# Swapping side chains in a minibinder against an oxidoreductase domain

The target was a pyruvate/ketoisovalerate oxidoreductase catalytic domain-containing protein from Eubacteriales.

Target sequence: MKEPLNLIITGVGGQGNILVSEILAKSAAAVGYKVTVGESYGMSQRGGSVSSHIRLSRKLLYGPIIPSGCADVIVCFEPVEAVRTVLEFGSRGTNVIVNPRPVYPVGVLMGKDKYPDIDIMLGKLNEISAQVFIIESTNIATQAGNPVVQNIVMAGALAGIGYLSIPKETFERIIRLAVPEKNLSLNLKAFCMGYDVAQSFRSNRNN

Starting minibinder, 75 residues: REINFKAYMQNPDPDSDDEQPTNFPLADIDIEVPLPAEDGILEADFTLRLSEDGKSWLLEVDGKTYTFAADAFPF

The two are predicted to dock like this:
């Protein structure tokens, strides 16, 4: 694994970025990584961009912000935010895991702005990054029982893609500690469904 | 401007009964952190800000402040 491994979890306000970054950080720490998590808010008070910069190292803690162009993996809950994040922090070596479901900002909902065509945005991601894995995490979360756990589906997909040397069971143990008992069954189901979907991408990639 | 961040690492001696602080290795300085959370994972909250003259990073944790030259912080 690279040293440090630079990972960004990003989306818009209300998509549960912080919980996923905590689960990832604690899971990595449990297997011996030193982990730094820096939070970055574009327009946080107004529901804008929310990004967690996560840096994994076996030796030391790195600073809280990933240098421009140095992100290795970007997990994004919103496709326009995925493009923005790759343009600033990514490179053609950056791997992307993206929920293709738009979250429309107020200017789009009021008819003052236009949201970009999704296929064009996904095409841009393929042009400016390495591998792009499209995870229908809102649909998967709905099948698990509630669309609000799309963030946990994305955490499962991250675990199942195989970029990280962290066992599935380690993630599940951390989820049991981080999530209230009443929500635990839903979150574990969402995680495992995302994991299994991502494992199918690995199988197809090997073909 | 001010950046808040968290750091996490495994307790280096999980079987020890010692209640002594554990060092977080950041830059070239071991930073003392209070005893860990119950799950065997050490967690610490940091505040990082650039000095007004732009020549130093000021790192704050557990009521202590550490100063780094601006080019010495490991970003």
């Amino acid at each position: 694994m690279k040293e440090p491994l630079n990972l960004i979890i990003t989306g818009v306000g209300g998509q549960g970025n912080i919980l996923v970054s905590e689960i990832l950080a604690k899971s990595a720490a449990a297997v011996g990584y030193k982990v730094t998590v820096g939070e970055s808010y574009g327009m946080s008070q107004r529901g804008g961009s929310v990004s967690s910069h996560i840096r994994l190292s076996r030796k030391l803690l790195y600073g809280p912000i990933i240098p421009s162009g140095c992100a290795d993996v970007i997990v994004c809950f919103e496709p326009v935010e995925a493009v923005r994040t790759v343009l600033e922090f990514g490179s053609r070596g950056t791997n992307v895991i993206v929920n293709p479901r738009p979250v429309y900002p107020v200017g789009v909902l009021m008819g003052k702005d236009k949201y970009p065509d999704i296929d064009i945005m996904l095409g841009k991601l393929n042009e400016i990054s390495a591998q792009v894995f499209i995870i229908e995490s809102t649909n998967i979360a709905t099948q698990a029982g509630n669309p609000v756990v799309q963030n946990i589906v994305m955490a499962g997909a991250l675990a199942g893609i195989g970029y990280l040397s962290i066992p599935k069971e380690t993630f599940e143990r951390i989820i049991r500690l981080a999530v209230p008992e009443k929500n635990l069954s839903l979150n574990l189901k969402a995680f495992c469904m995302g994991y299994d979907v991502a494992q199918s991408f690995r199988s197809n990639r090997n073909n | 401007r001010e950046i808040n961040f968290k750091a996490y690492m495994q307790n280096p001696d999980p079987d020890s009964d010692d209640e002594q602080p554990t060092n977080f290795p950041l830059a070239d300085i071991d930073i003392e952190v209070p005893l860990p959370a119950e799950d065997g994972i050490l967690e610490a909250d940091f505040t990082l800000r650039l000095s007004e003259d732009g020549k130093s990073w000021l790192l704050e944790v557990d009521g202590k402040t550490y100063t780094f030259a601006a080019d010495a912080f490991p970003f």

The site spanned a target helix carrying Ala25, Lys26, Ala29 and Ala30, a strand from Lys34 to Gly38, and a loop containing Leu61, Gly63 and Pro64. The binder's first strand paired with the target strand through backbone hydrogen bonds.

All structures and effects on binding were computed, not measured. Each design was made from and compared with the best one so far, called the parent sequence.

## The binder's fourth and second strands

The first design combined I41F and L48S. The binder's Ile41 had rested against target Lys26, Ala29 and Ala30, and its Leu48 against target Pro64. In a word, the prediction was worse. Phe41 kept the helix contacts and added target Ile174, while Ser48 lost Pro64. Serine may have been too small and polar, or phenylalanine too bulky, but the swaps were not separated.

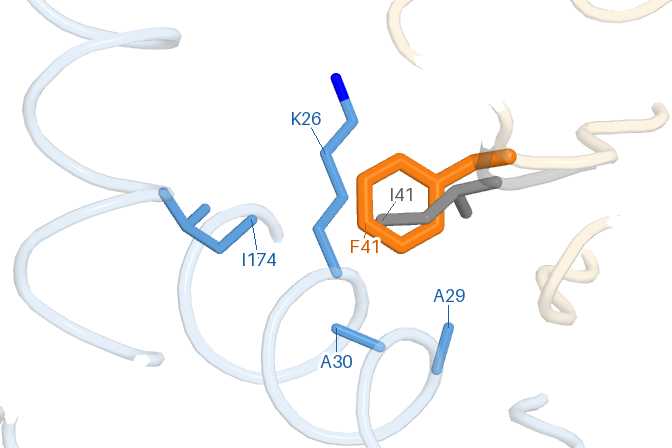
I41F beside target Lys26, Ala29, Ala30 and Ile174, with the old side chain gray, the new one orange and target residues blue. Throughout, dashed lines are the polar contacts of just the one model drawn; the text follows the consensus of the predictions, so the two can differ.

L48M alone changed the same leucine beside target Pro64. Predicted affinity, set against the parent sequence, came out about even, and the swap was not kept. Met48 still reached Pro64, although binder Ile41 lost target Lys26. A flexible hydrophobic chain could apparently stand in for leucine.

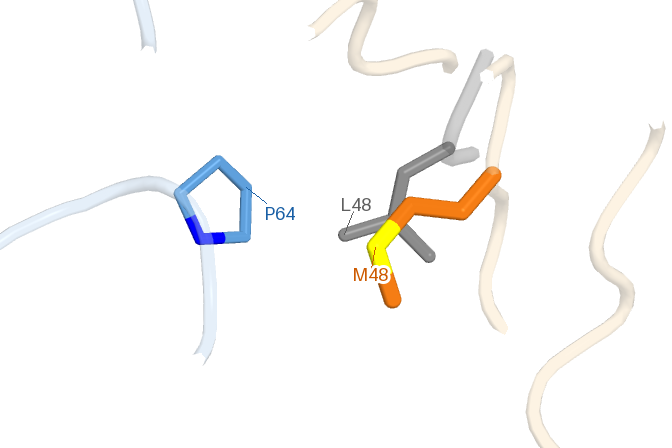
L48M beside target Pro64.

L26F replaced a second-strand leucine that touched target Leu61. Benchmarked against the parent sequence, the design ranked higher for predicted binding, and L26F was carried forward. Phe26 had the same partner, so its broader ring probably covered that hydrophobic side chain more fully.

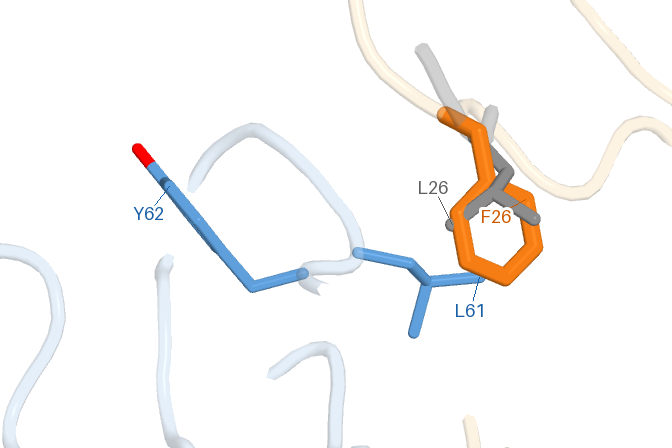
L26F near target Leu61 and Tyr62.

## Along the target's strand and loop

Y8M came with F73Y. Binder Tyr8 had contacted target Ala25, Lys26, Val35 and Val37, while binder Phe73 lay against target Gly63. The design was predicted to bind about as well as the parent sequence, which stayed. Met8 gave up the packing against both valines but kept a backbone hydrogen bond to Val35, and Tyr73 shifted to target Pro64. The effects may have been small or may have cancelled.

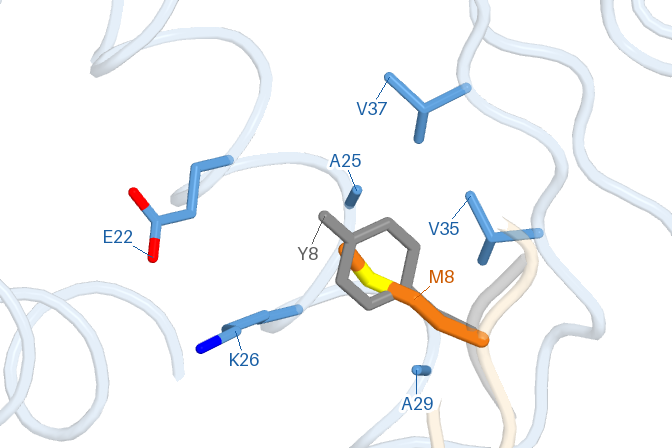
Y8M among target Ala25, Lys26, Val35 and Val37.

F5I and F24Y altered two binder rings: Phe5, against target Thr36 and Pro64, and Phe24, against target Leu61. The pair was expected to lower affinity and was dropped. Ile5 reached only Pro64, while Tyr24 still met Leu61. Either the lost Thr36 contact or a new hydroxyl near a nonpolar surface could have been responsible.

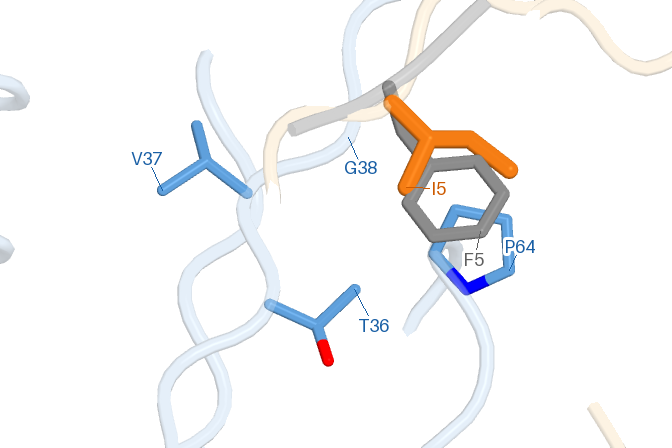
F5I near target Thr36, Val37, Gly38 and Pro64.

P25L replaced a binder proline that touched target Lys34, Leu60 and Leu61 and shared a backbone hydrogen bond with Leu61. Modelling suggested little effect on recognition, and the proline stayed. Leu25 leaned only on Leu60 but preserved the hydrogen bond, which perhaps mattered more than the side chain.

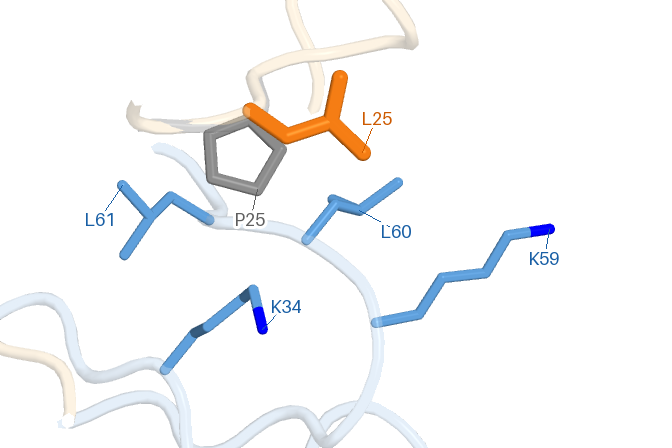
P25L near target Lys34, Lys59, Leu60 and Leu61.

L48F and F73T changed the binder residues lying against target Pro64 and Gly63, respectively. The computed verdict was worse, and neither was kept. Neither new side chain held a lasting contact with the target. Threonine was plausibly too short, while a rigid ring may not have fitted where leucine and methionine had.

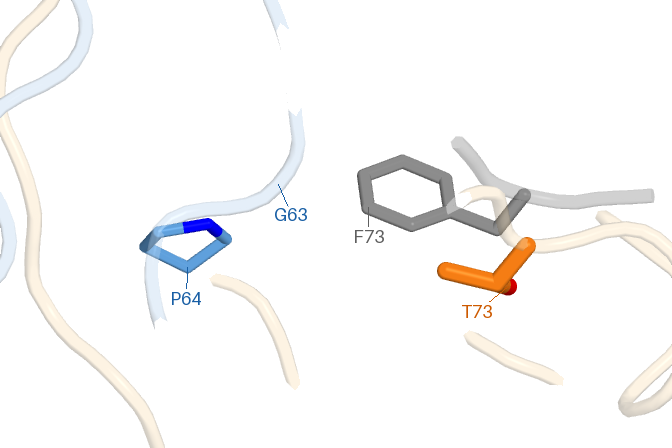
F73T near target Gly63 and Pro64.

F24A and F26L removed two binder rings that shared target Leu61. Modelled affinity came out behind that of the parent sequence, so both rings stayed. Ala24 only grazed Leu61, while Leu26 still touched it. Elsewhere, binder Phe75 gained contact with target Pro64, and binder Tyr8 lost its packing against target Val35. Undoing the favorable L26F probably explained some of the decline, leaving alanine's share uncertain.

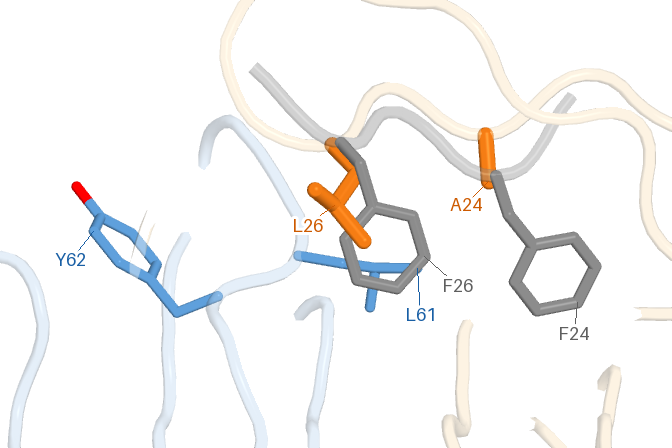
F26L and F24A near target Leu61 and Tyr62.

## The binder's first strand and its partners

F5H was paired with K6Y. Binder Phe5 had bridged target Thr36 and Pro64, and binder Lys6 had made a backbone hydrogen bond with target Val37. The design ranked far below the parent sequence for predicted binding and was discarded. It could not be placed reliably on the target, so its contacts were unknown. Histidine may have been too polar, although the tyrosine could also have contributed.

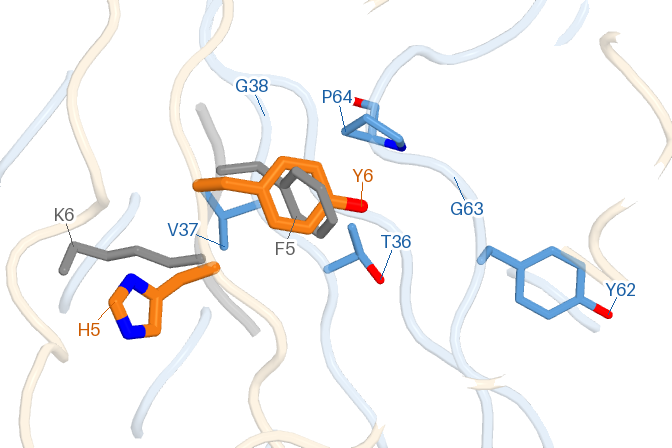
K6Y and F5H near target Thr36, Val37, Gly38 and Pro64.

F5R changed that bridging ring again, alongside P74V at a binder proline whose backbone bonded to target Gly63. Next to the parent sequence, this design was predicted to bind far worse, and it was dropped. No dependable bound arrangement emerged. Burying a charge against target Pro64 was a plausible cause, but F5R was never tested alone.

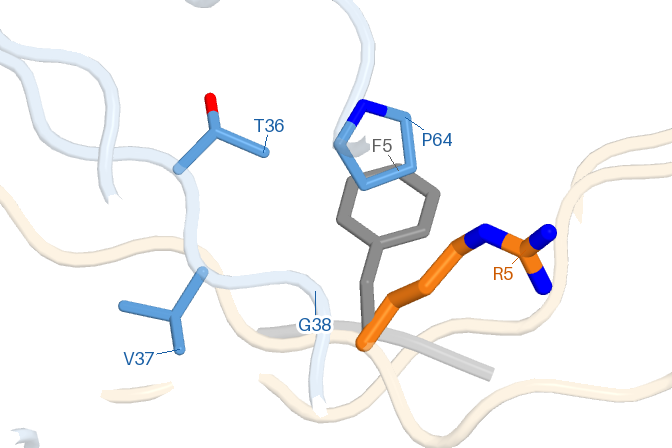
F5R near target Thr36, Val37, Gly38 and Pro64.

Q10L came with I41E. Binder Gln10 had hydrogen-bonded to the backbone of target Ala30 and touched Gly32, while binder Ile41 covered target Lys26, Ala29 and Ala30. The swaps were expected to lower affinity sharply and were rejected. With the binder's position uncertain, no contacts could be read. A carboxylate facing the alanines may have been costly, as may the loss of glutamine's amide.

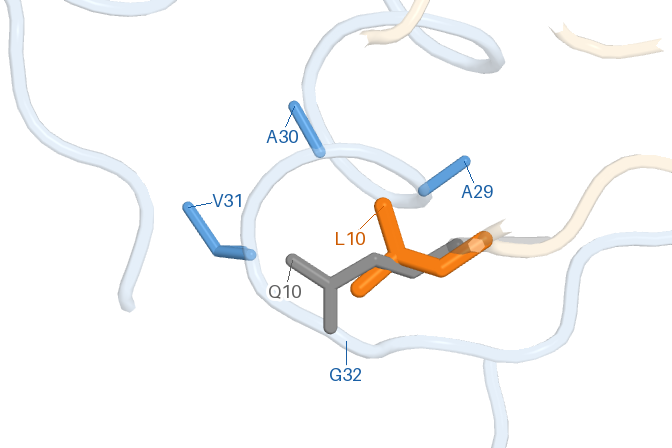
Q10L near target Ala29, Ala30, Val31 and Gly32.

Q10E changed the same glutamine beside target Ala30 and Gly32, and D28G changed a binder loop residue with no regular target partner. The calculation suggested essentially unchanged recognition, and the parent sequence stood. Glu10 merely brushed target Ala29, Ala30 and Gly32, and Gly28 stayed out of contact. Glutamine's hydrogen bond therefore seemed dispensable.

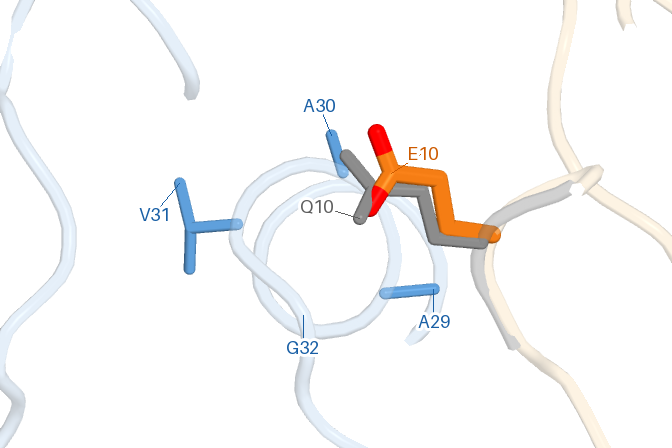
Q10E near target Ala29, Ala30, Val31 and Gly32.

## The binder's third strand and the interface margins

P34I and L35A altered binder third-strand residues that had no persistent contact with the target. In a word, the prediction was better, and both swaps joined the parent sequence. Ile34 and Ala35 did not engage the target either, so contacts did not explain the gain. Isoleucine generally suits a strand better than proline and might have steadied the fold, but neither swap was isolated.

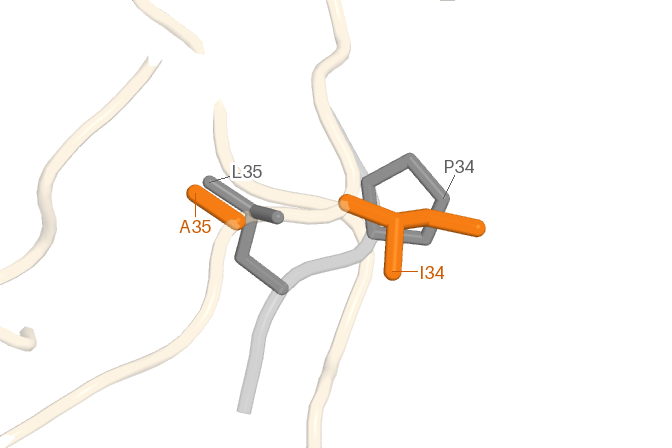
P34I and L35A in the binder, with no target residue close enough to be drawn.

Q10P and P74K replaced binder Gln10, beside target Ala30 and Gly32, and binder Pro74, bonded to target Gly63. Predicted affinity came out roughly level with the parent sequence, which was retained. Pro10 touched only Gly32. Lys74 kept the backbone bond and reached target Leu60 and Tyr62, while binder Phe75 gained target Gly63. These additions may have offset the losses or simply counted for little.

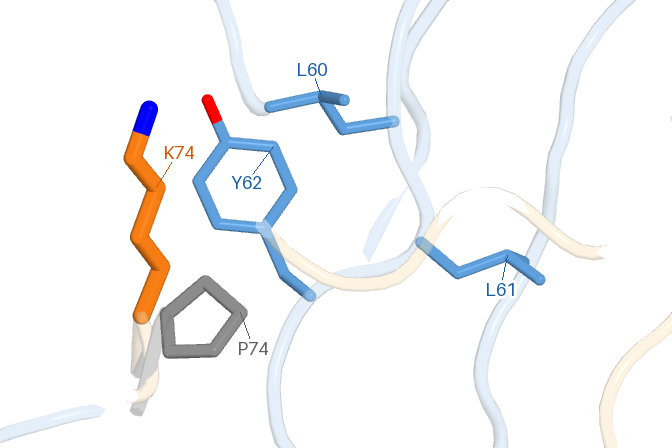
P74K near target Leu60, Leu61 and Tyr62.

I29R and P36K changed two more binder third-strand residues without steady target partners. The design ranked above the parent sequence for predicted binding and replaced it. Arg29 and Lys36 also stayed off the interface, leaving the gain unexplained by contacts. Added positive charge might have eased repulsion within the acidic binder, or removing a proline might have helped the strand.

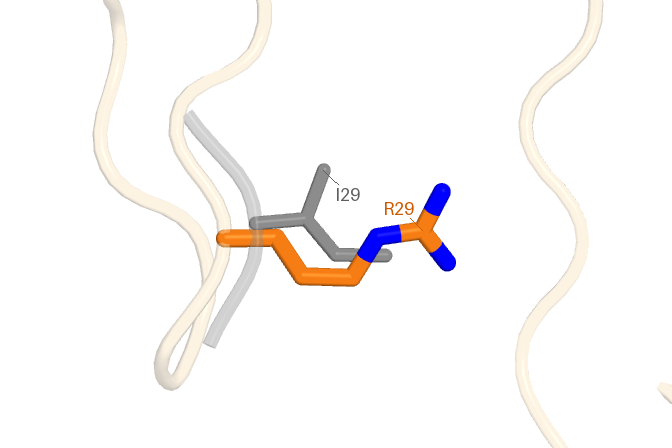
I29R in the binder, with no target residue near enough to show.

Q10E was combined with E52D, changing the glutamine at target Ala30 and Gly32 and a binder loop glutamate outside the interface. The design was predicted to bind about as well as the parent sequence and was not adopted. Glu10 kept only Gly32, Asp52 found no partner, and binder Ile41 lost target Ala30. Again, the hydrogen bond appeared unnecessary.

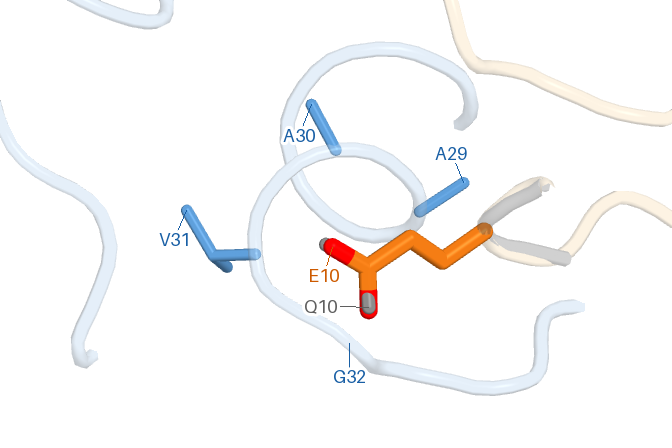
Q10E beside target Ala29, Ala30, Val31 and Gly32.

I3V and K6R changed binder Ile3, against target Pro64, and binder Lys6, backbone-paired with target Val37. The swaps were expected to leave affinity about the same and were not kept. Both interactions survived, probably because valine stayed hydrophobic and arginine offered the same backbone groups.

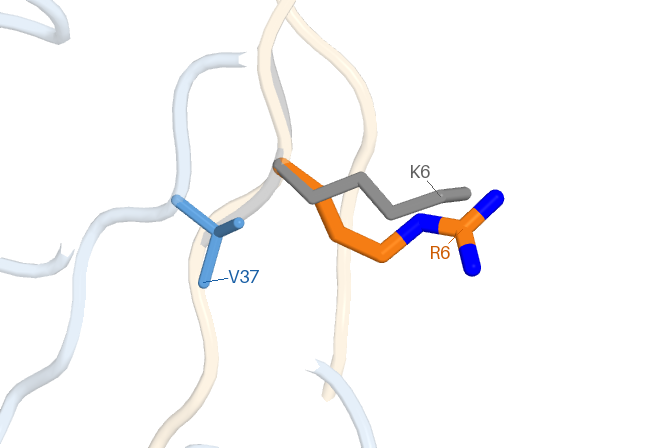
K6R beside target Val37.

## The whole interface

The best design carried L26F, I29R, P34I, L35A and P36K, and ranked far above the start for predicted binding.

Final sequence: REINFKAYMQNPDPDSDDEQPTNFPFADRDIEVIAKAEDGILEADFTLRLSEDGKSWLLEVDGKTYTFAADAFPF

Its interface was modelled with confidence, and Phe26 was the only swapped residue in it. Compared with the start, binder Asp39 and Pro74 had added contacts with target Leu177 and Tyr62, respectively. The salt bridge from binder Glu43 to target Lys26 and the contacts of binder Phe75 no longer appeared.

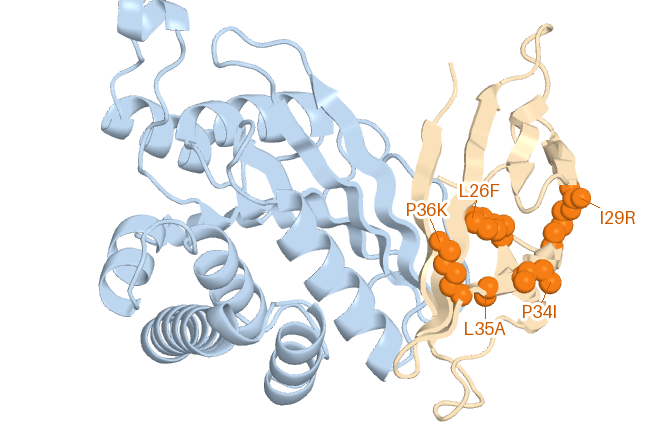
The final complex, with the target pale blue, the binder pale orange and side chains that differ from the start as orange spheres.

The predictions favored a binder that made backbone hydrogen bonds to target Val35, Val37, Leu61 and Gly63 and surrounded them with hydrophobic side chains. The clearest preference was phenylalanine over leucine at binder position 26, against target Leu61. Paired swaps also supported keeping binder Phe5 over target Thr36 and Pro64, binder Phe24 at target Leu61, binder Ile41 on the helix, and an aromatic ring at binder position 73. Leucine or methionine served at position 48.

Binder positions 3, 6, 8, 10, 25 and 74 each tolerated at least one replacement, and paired swaps that removed third-strand prolines improved predicted binding from outside the interface. The predictions argued against shrinking binder residues 24, 48 or 73, and most strongly against polar or charged side chains at 5 and 41, although each of those warnings came from designs with two swaps.